# Antibody Fv mutations against an NfeD-like C-terminal domain-containing protein

The target was the NfeD-like C-terminal domain-containing protein from Acetobacteraceae.

Target sequence: MASHFRRATGYGRQVPLHFAVRQIVPRGVTVTFAPDIDTEAPVDWQGGREWNKVLASSVAQAGDVIDVGRNKVTIRRRIR

Starting Fv, numbered sequentially along each chain: VH: QVQLQESGPGLVKPSETLSLTCTVSGFFGELYQWHWVRQAPGKGLEWLGVINQDGETKYNTPFTSRLTISVDTSKNQFSLKLSSVTAADTAVYYCARSKSLIFPHWGQGTLVTVSS VL: EIVLTQSPDFQSVTPKEKVTITCRASQSVGSGLHWYQQKPDQSPKLLIKHASTLLSGIPSRFSGSGSGTDFTLTINSLEAEDAATYYCQQFQNGKVTFGQGTKLEIK

Predicted starting complex, target first:
């Protein structure tokens, strides 16, 4: 069984959110951004954990959250 | 290089549905959000709504009951339907692309006149 | 909804003079305020993003400043080609709003 949450490798400092997402999320997982996401927001990320956890930490810096489905992840604004 | 082009009827009768399509040449993908903005003659810019690649939308509040935005990713198109139009809906309609909450790319605009 | 109010609505200006246009937001937008120029019969053109960042190809006589609720667009030495309507724009809470516009004419 392929792991949906393989460890992410690499790192980024102050990179656009969309670049970070593409580096963290495995090939074969569809990525969608909600209509009000700033995909250029600068974020930091550090690999070494499951990619869903690395991604969640990275997008939180932009005030966002993730919604993980089967073979799909959606970045959404955090509702406050 | 991206280009956006609006198409549709330039004249619509009152009470009918205004229907426009924006055709996108260039990148049409997950990074981008697709907007409709209009401008009545001599007036300012009015945002109508946005759609993403999944078809998820957000609409400007006055339009929530009359506006439908849809996307066809297989054709690199997104569209607008505005129901129950009146003369107040006469405007130039623009499509626009964003990915960082700003609009660096706009279509040329198409005038739609609502008249008997 | 965040309302953007520009001042002035209209200004007649002399070439080479400094022009300042203001945009006030009804709630803080941080630095998320952007400026557009629109000439007659043309689509809007993005000039400044994130309050102060000039887009590539925009003349250096344009500048922007401000944060939170109070923002300015400045044209340091007005050229005839700068006659246009200027709009500010924000995009928070899932909604886009524009200011009502500021029309500049050359005397």
């Amino acid at each position: 069984m392929a792991s949906h949450f393989r460890r992410a490798t690499g790192y980024g400092r102050q990179v656009p959110l969309h670049f970070a997402v593409r580096q963290i999320v495995p090939r074969g997982v569809t990525v969608t951004f909600a209509p009000d996401i700033d995909t250029e927001a600068p974020v930091d990320w550090q690999g070494g954990r499951e990619w869903n956890k690395v991604l969640a930490s990275s997008v939180a810096q932009a005030g966002d959250v993730i919604d993980v489905g089967r073979n799909k992840v959606t970045i959404r604004r955090r509702i406050r | 290089q991206v280009q956006l082009q609006e198409s549709g009827p330039g004249l619509v009768k009152p009470s009918e549905t205004l229907s426009l399509t924006c055709t996108v040449s260039g990148f049409f993908g997950e990074l981008y959000q697709w907007h409709w903005v209009r401008q009545a003659p001599g007036k300012g810019l009015e945002w109508l709504g946005v759609i993403n690649q999944d078809g998820e939308t957000k609409y400007n509040t006055p339009f929530t009951s009359r506006l439908t935005i849809s996307v066809d990713t297989s054709k690199n198109q997104f569209s607008l339907k505005l129901s129950s139009v009146t003369a107040a809906d006469t405007a130039v309609y623009y499509c626009a692309r964003s990915k960082s909450l700003i609009f660096p790319h706009w279509g040329q605009g198409t005038l739609v006149t609502v008249s008997s | 909804e965040i309302v953007l109010t520009q001042s002035p609505d209209f200004q007649s200006v002399t070439p080479k003079e400094k022009v300042t246009i203001t945009c006030r937001a009804s709630q803080s937008v941080g630095s998320g305020l952007h400026w557009y120029q629109q000439k007659p019969d043309q689509s809007p053109k993005l000039l400044i993003k994130h309050a102060s960042t000039l887009l590539s190809g925009i003349p250096s006589r344009f500048s922007g400043s401000g944060s939170g609720t109070d923002f300015t667009l400045t044209i340091n030495s007005l050229e005839a080609e700068d006659a246009a309507t200027y709009y500010c724009q924000q995009f928070q809470n899932g909604k886009v709003t524009f200011g009502q516009g500021t029309k500049l004419e050359i005397k």

All structures and effects on binding were computed, and none was measured.

1. Carrying VH Lys58→Phe, the binder formed a stronger predicted interaction with the target than the starting design did. In CDR-H2, lysine had rested against target Asp36, whereas phenylalanine covered both Pro35 and Asp36 of that loop. The backbone of VL Gly94 also gained a hydrogen bond to target Asp36. An aromatic face suits a proline ring, which may explain the gain. This candidate became the current lead.

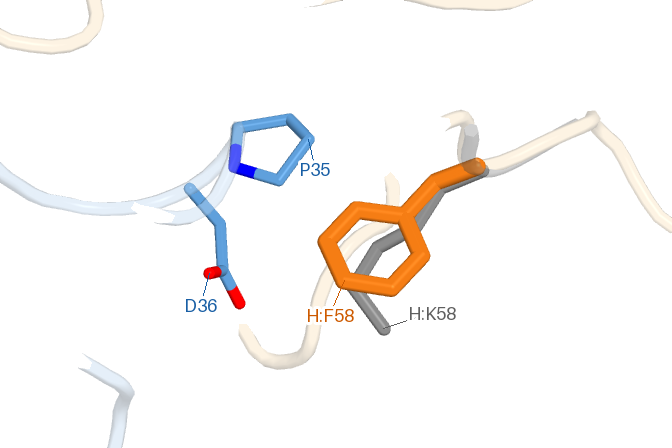
VH Lys58→Phe beside target Pro35 and Asp36, with the old side chain gray, the new one orange and target residues blue. In every panel, a dashed line is a polar contact in that particular model; the discussion ignores those that don't recur across predictions.

2. VH Lys99→Leu was worth a look, because it impaired predicted binding. The CDR-H3 lysine had made a salt bridge with target Glu40 and a backbone hydrogen bond to target Thr39. Leucine still touched Glu40 but made neither bond, although VH Ser100 gained a hydrogen bond to that glutamate. A greasy side chain was probably a poor neighbor for the carboxylate, and the mutation was dropped.

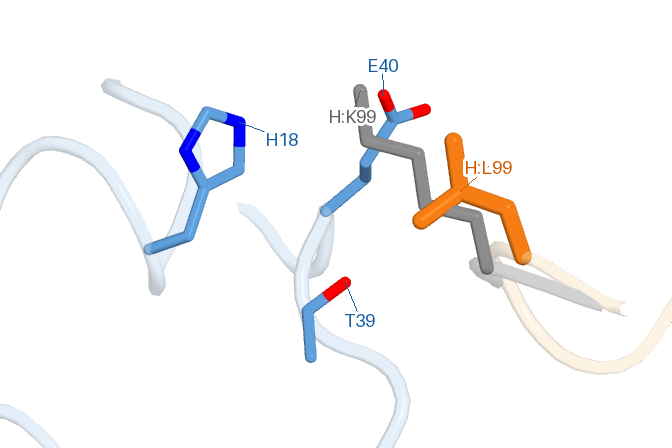
VH Lys99→Leu with target His18, Thr39 and Glu40.

3. With VH Lys99→Arg, predicted binding was essentially unaffected. Arginine kept the salt bridge to target Glu40 and the backbone bond to target Thr39, and also reached His18 in a target helix, forming a hydrogen bond. The extra contact brought no clear benefit, so the current lead kept lysine.

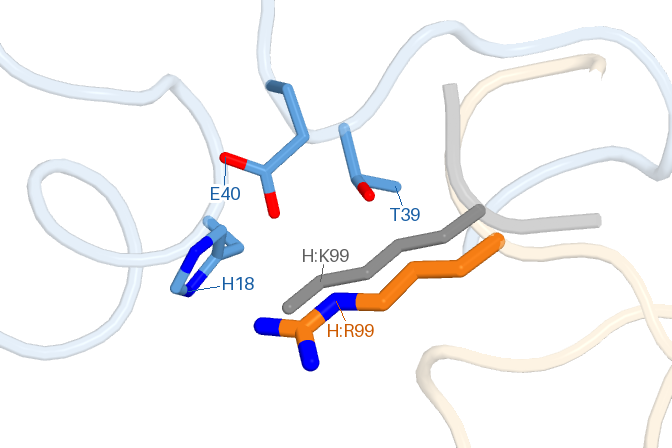
VH Lys99→Arg with target His18, Thr39 and Glu40.

4. Relative to the current lead, VH Phe58→His/Lys99→His/Leu101→Gly was predicted to strongly disfavor complex formation. The original residues had covered target Pro35 and Asp36, paired with target Glu40, and lain along target Asp36 to Asp38, respectively. The candidate could not be placed reliably on the target and was discarded. Lost nonpolar packing may have contributed, but no single mutation could be blamed.

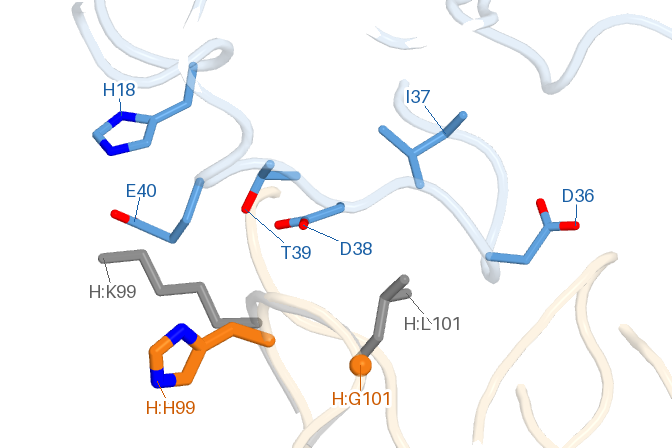
VH Lys99→His/Leu101→Gly, overlaid on the earlier design's pose, with target His18 and Asp36 to Glu40.

5. Carrying VH Glu56→Gly, the binder formed a weaker modelled interaction than the current lead. The CDR-H2 glutamate had lain against target Pro35 and formed a salt bridge with Arg76 on a target strand. Glycine only grazed the proline. Losing both the charge pair and the packing was the likely cost, and glutamate stayed.

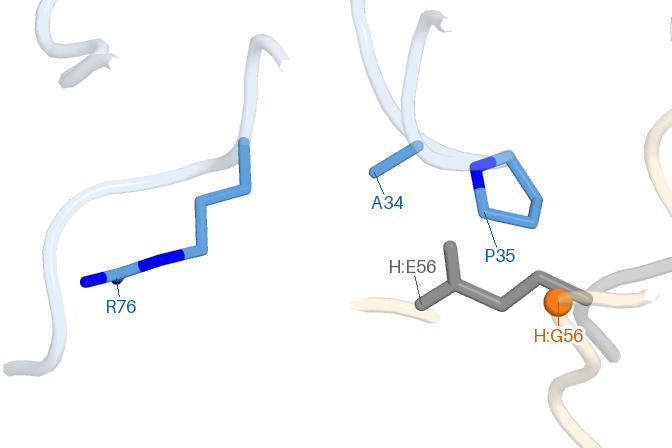
VH Glu56→Gly with target Ala34, Pro35 and Arg76.

6. VH Glu30→Val was of interest because it improved predicted binding. In CDR-H1, glutamate had only brushed target Arg22, Val31 and Phe33, and valine brushed just the last two. Elsewhere, VH Glu56 gained contact with target Ala34. Valine may have suited its nonpolar neighbors better, though such light contacts did not fully explain the result. The candidate became the current lead.

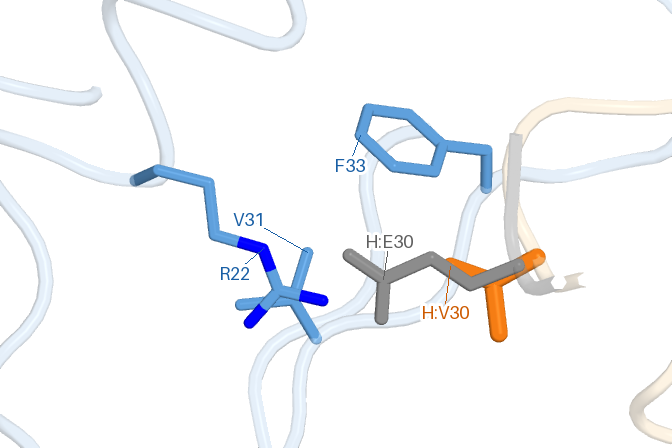
VH Glu30→Val with target Arg22, Val31 and Phe33.

7. With VH Gln33→Trp, predicted binding suffered badly. The CDR-H1 glutamine had touched target Pro35, while tryptophan spread over target Phe33 to Pro35 and hydrogen-bonded to the backbone of target Phe33. VH Ser100, VH Leu101 and VL Phe91 gained contacts too. However, VH Asn52 lost its own bond to that backbone and its contact with target Pro35, and VH Asp54 no longer lay against target Thr32. The bulky indole apparently displaced CDR-H2 contacts worth more than those it added, and it was not kept.

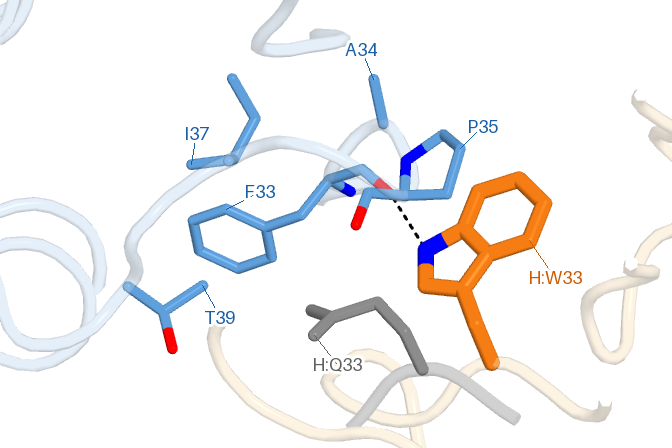
VH Gln33→Trp with target Phe33, Ala34, Pro35, Ile37 and Thr39.

8. Relative to the current lead, VH Asn52→Met seemed to strongly disfavor the modelled complex. Asparagine, in CDR-H2, had hydrogen-bonded to the backbone of target Phe33 while resting on target Pro35. With methionine, no dependable binding arrangement emerged. The longer, nonpolar side chain presumably could not replace the amide as a backbone partner, and asparagine was retained.

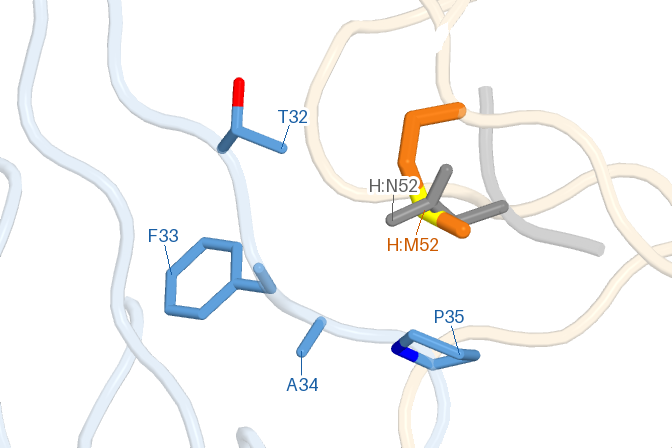
VH Asn52→Met with target Thr32 to Pro35.

9. Carrying VL Phe91→Tyr, the binder formed a far weaker predicted interaction than the current lead. The CDR-L3 ring still lay against target Asp36 and added a hydrogen bond to the backbone of target Pro35, while VH Glu56 lost contact with target Ala34. These small shifts did not account for so large a drop, though burying a hydroxyl may have been costly. Phenylalanine stayed.

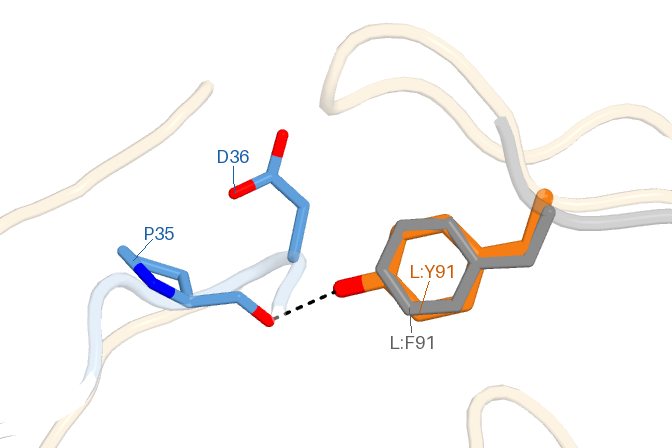
VL Phe91→Tyr with target Pro35 and Asp36.

10. VH Gln33→Ser was worth noting because it hardly moved predicted binding. Serine touched target Pro35 as glutamine had. VH Leu31 gained contact with target Thr39, while VH Lys99 lost a backbone-to-backbone hydrogen bond with the same residue. The glutamine amide thus appeared dispensable, but the current lead was left unchanged.

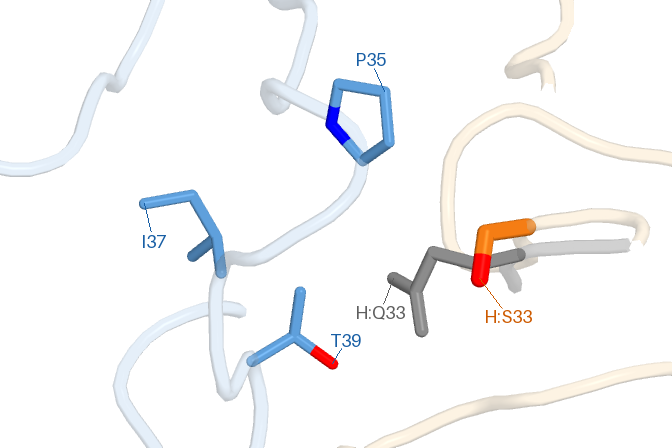
VH Gln33→Ser with target Pro35, Ile37 and Thr39.

11. In the case of VH Leu101→His, computed binding suffered severely. The CDR-H3 leucine had nestled against target Asp36 and Asp38, and the histidine candidate had no trustworthy placement. Despite the acidic neighbors, the site seemed to favor leucine's aliphatic shape over a polar ring. The mutation was dropped.

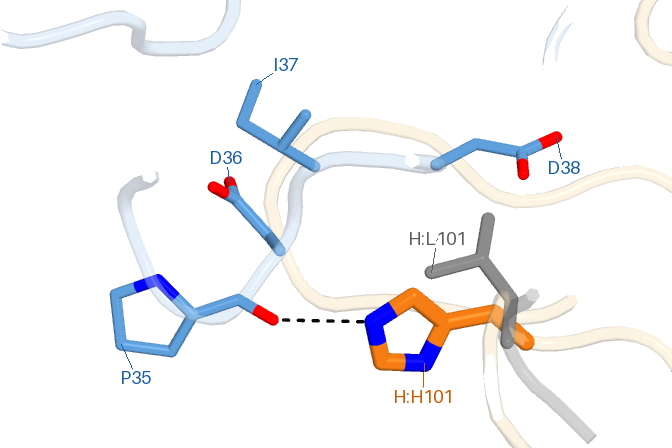
VH Leu101→His with target Pro35 to Asp38.

12. Relative to the current lead, VH Val50→Trp was predicted to make complex formation much less favorable. The small CDR-H2 valine had sat directly against target Pro35. With tryptophan, the position of the Fv on the target was uncertain, plausibly because the indole filled the space the proline needed. Valine was retained.

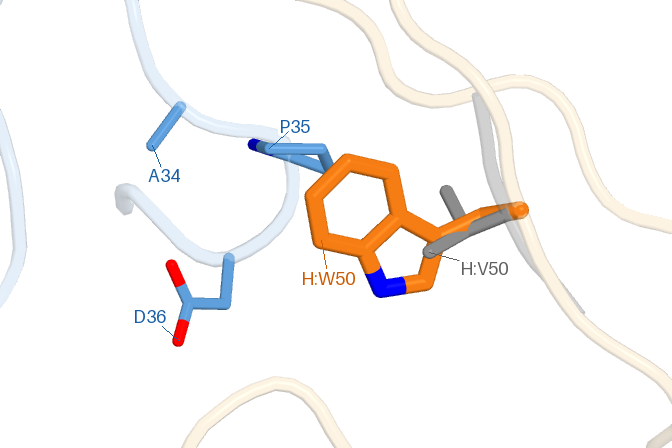
VH Val50→Trp, overlaid on the earlier design's pose, with target Ala34, Pro35 and Asp36.

13. Carrying VH Gln33→Met, the binder formed a stronger predicted interaction than the current lead. Methionine kept glutamine's contact with target Pro35 and extended to target Phe33, with nothing lost elsewhere. Its slim, flexible chain probably added nonpolar packing without disturbing VH Asn52 as tryptophan had. This candidate became the current lead.

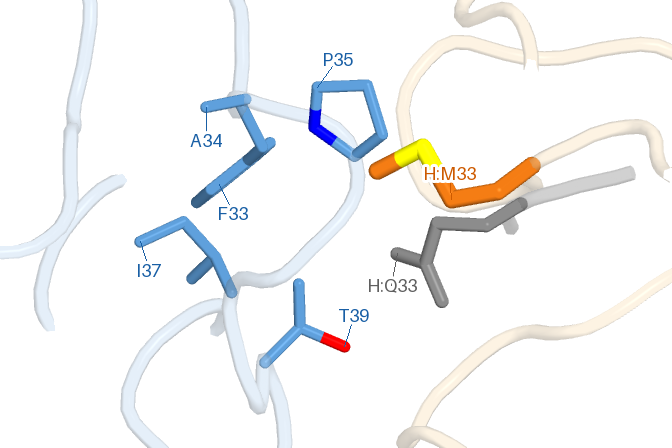
VH Gln33→Met with target Phe33, Ala34, Pro35, Ile37 and Thr39.

14. VH Leu101→Tyr was of interest because it greatly impaired predicted binding. Leucine had fitted against target Asp36 and Asp38, whereas tyrosine gave no reliable complex from which to read contacts. Together with the histidine result, this suggested that rigid rings fitted poorly along this part of the target loop. Leucine stayed.

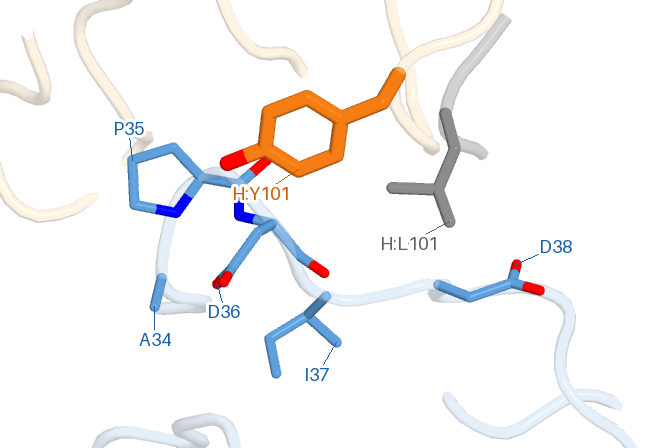
VH Leu101→Tyr, overlaid on the earlier design's pose, with target Ala34 to Asp38.

15. With VH Gly29→Asp/Lys99→Arg/Ile102→Ala, predicted binding improved. Arginine kept the salt bridge to target Glu40, gained a hydrogen bond to target His18 and lacked lysine's backbone bond to target Thr39. VH positions 29 (CDR-H1) and 102 (CDR-H3) had no persistent target contact before or after. Next to them, VH Val30 settled against target Phe33 and VH Ser100 hydrogen-bonded to target Asp38. Arginine alone had been neutral in an earlier lead, so changes in loop shape may have contributed, but no one mutation could be credited. All three entered the current lead.

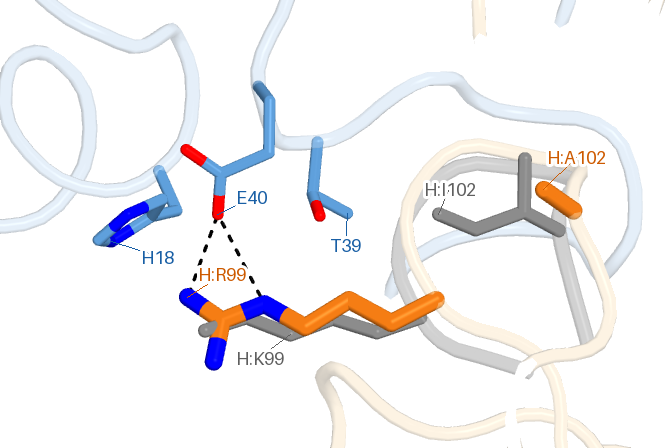
VH Lys99→Arg/Ile102→Ala with target His18, Thr39 and Glu40.

16. Relative to the current lead, VH Arg99→Gly seemed to leave predicted complex formation about the same. The bonds to target His18 and Glu40 disappeared, as did the contact of VH Leu31 with target Phe33 and the bond from VH Ser100 to target Asp38. In exchange, the backbones of VH Gly99 and VH Leu31 hydrogen-bonded to target Thr39. These bonds may have compensated, suggesting that the salt bridge was replaceable. The current lead kept arginine.

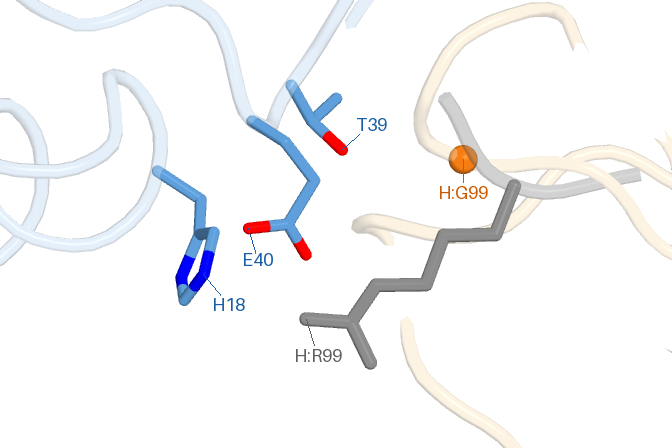
VH Arg99→Gly with target His18, Thr39 and Glu40.

17. Carrying VH Met33→Val, the binder formed a weaker computed interaction than the current lead. Valine touched target Pro35 but fell short of target Phe33, against which VH Val30 also stopped packing. Hydrogen bonds from VH Arg99 to target His18 and from VH Ser100 to target Asp38 were lost. New backbone bonding from VH Arg99 to target Thr39 and a salt bridge from VL Lys49 to target Glu40 did not make up the difference. Reach appeared to matter as well as hydrophobicity, and methionine stayed.

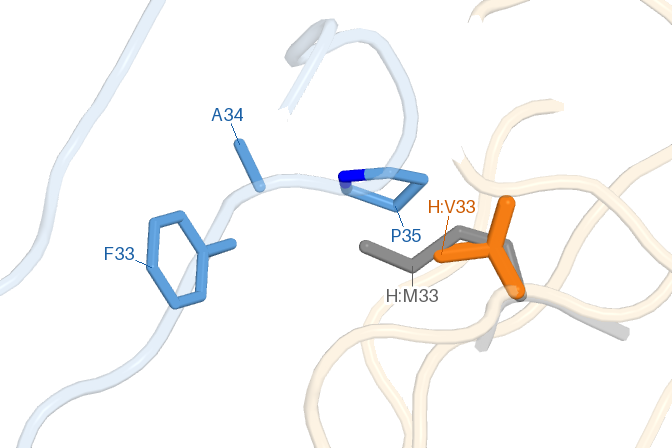
VH Met33→Val with target Phe33, Ala34 and Pro35.

The best design overall was candidate 15, which carried VH Gly29→Asp/Glu30→Val/Gln33→Met/Lys58→Phe/Lys99→Arg/Ile102→Ala and an unchanged VL. Its interface was modelled with confidence, and its predicted binding was far better than that of the starting design.

Final Fv: VH: QVQLQESGPGLVKPSETLSLTCTVSGFFDVLYMWHWVRQAPGKGLEWLGVINQDGETFYNTPFTSRLTISVDTSKNQFSLKLSSVTAADTAVYYCARSRSLAFPHWGQGTLVTVSS VL: EIVLTQSPDFQSVTPKEKVTITCRASQSVGSGLHWYQQKPDQSPKLLIKHASTLLSGIPSRFSGSGSGTDFTLTINSLEAEDAATYYCQQFQNGKVTFGQGTKLEIK

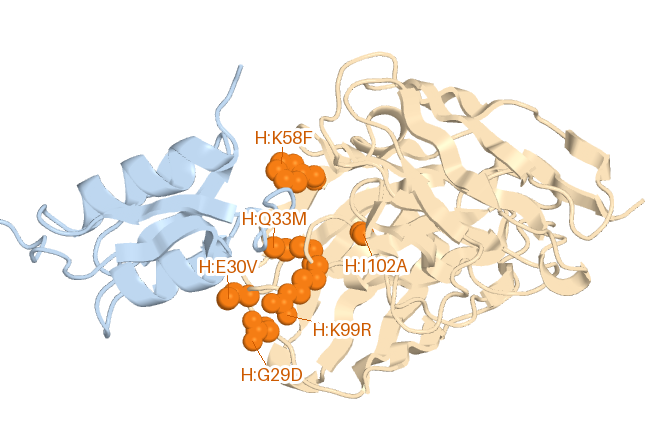
The whole final complex, with the target pale blue, the binder pale orange and side chains that differ from the start shown as orange spheres.

The predictions favored a close, largely nonpolar fit around target Phe33, Pro35 and Asp36. This came from a long, flexible methionine at VH 33, a small valine at VH 50, and phenylalanines at VH 58 and VL 91. VH Val30 and Leu31 added packing on target Phe33, and the aliphatic VH Leu101 lay along target Asp36 and Asp38.

Among polar contacts, they favored a short amide at VH 52 to bond with the backbone of target Phe33, and an acid at VH 56 facing target Arg76. VH Asp54 paired with target Lys72, VH Ser100 with target Asp38 and the VL Gly94 backbone with target Asp36, though none of these was mutated. Near target Thr39 and Glu40, VH 99 accepted either a basic side chain or glycine.

The predictions argued most strongly against tryptophan at VH 33 or 50, methionine at VH 52, histidine or tyrosine at VH 101, and tyrosine at VL 91. Valine in place of VH Met33, glycine at VH 56 and leucine at VH 99 carried smaller but clear predicted costs. An added hydrogen bond did not by itself signal better predicted binding, whereas extending nonpolar contact with target Phe33 or Pro35 was favored when it left the neighboring contacts intact.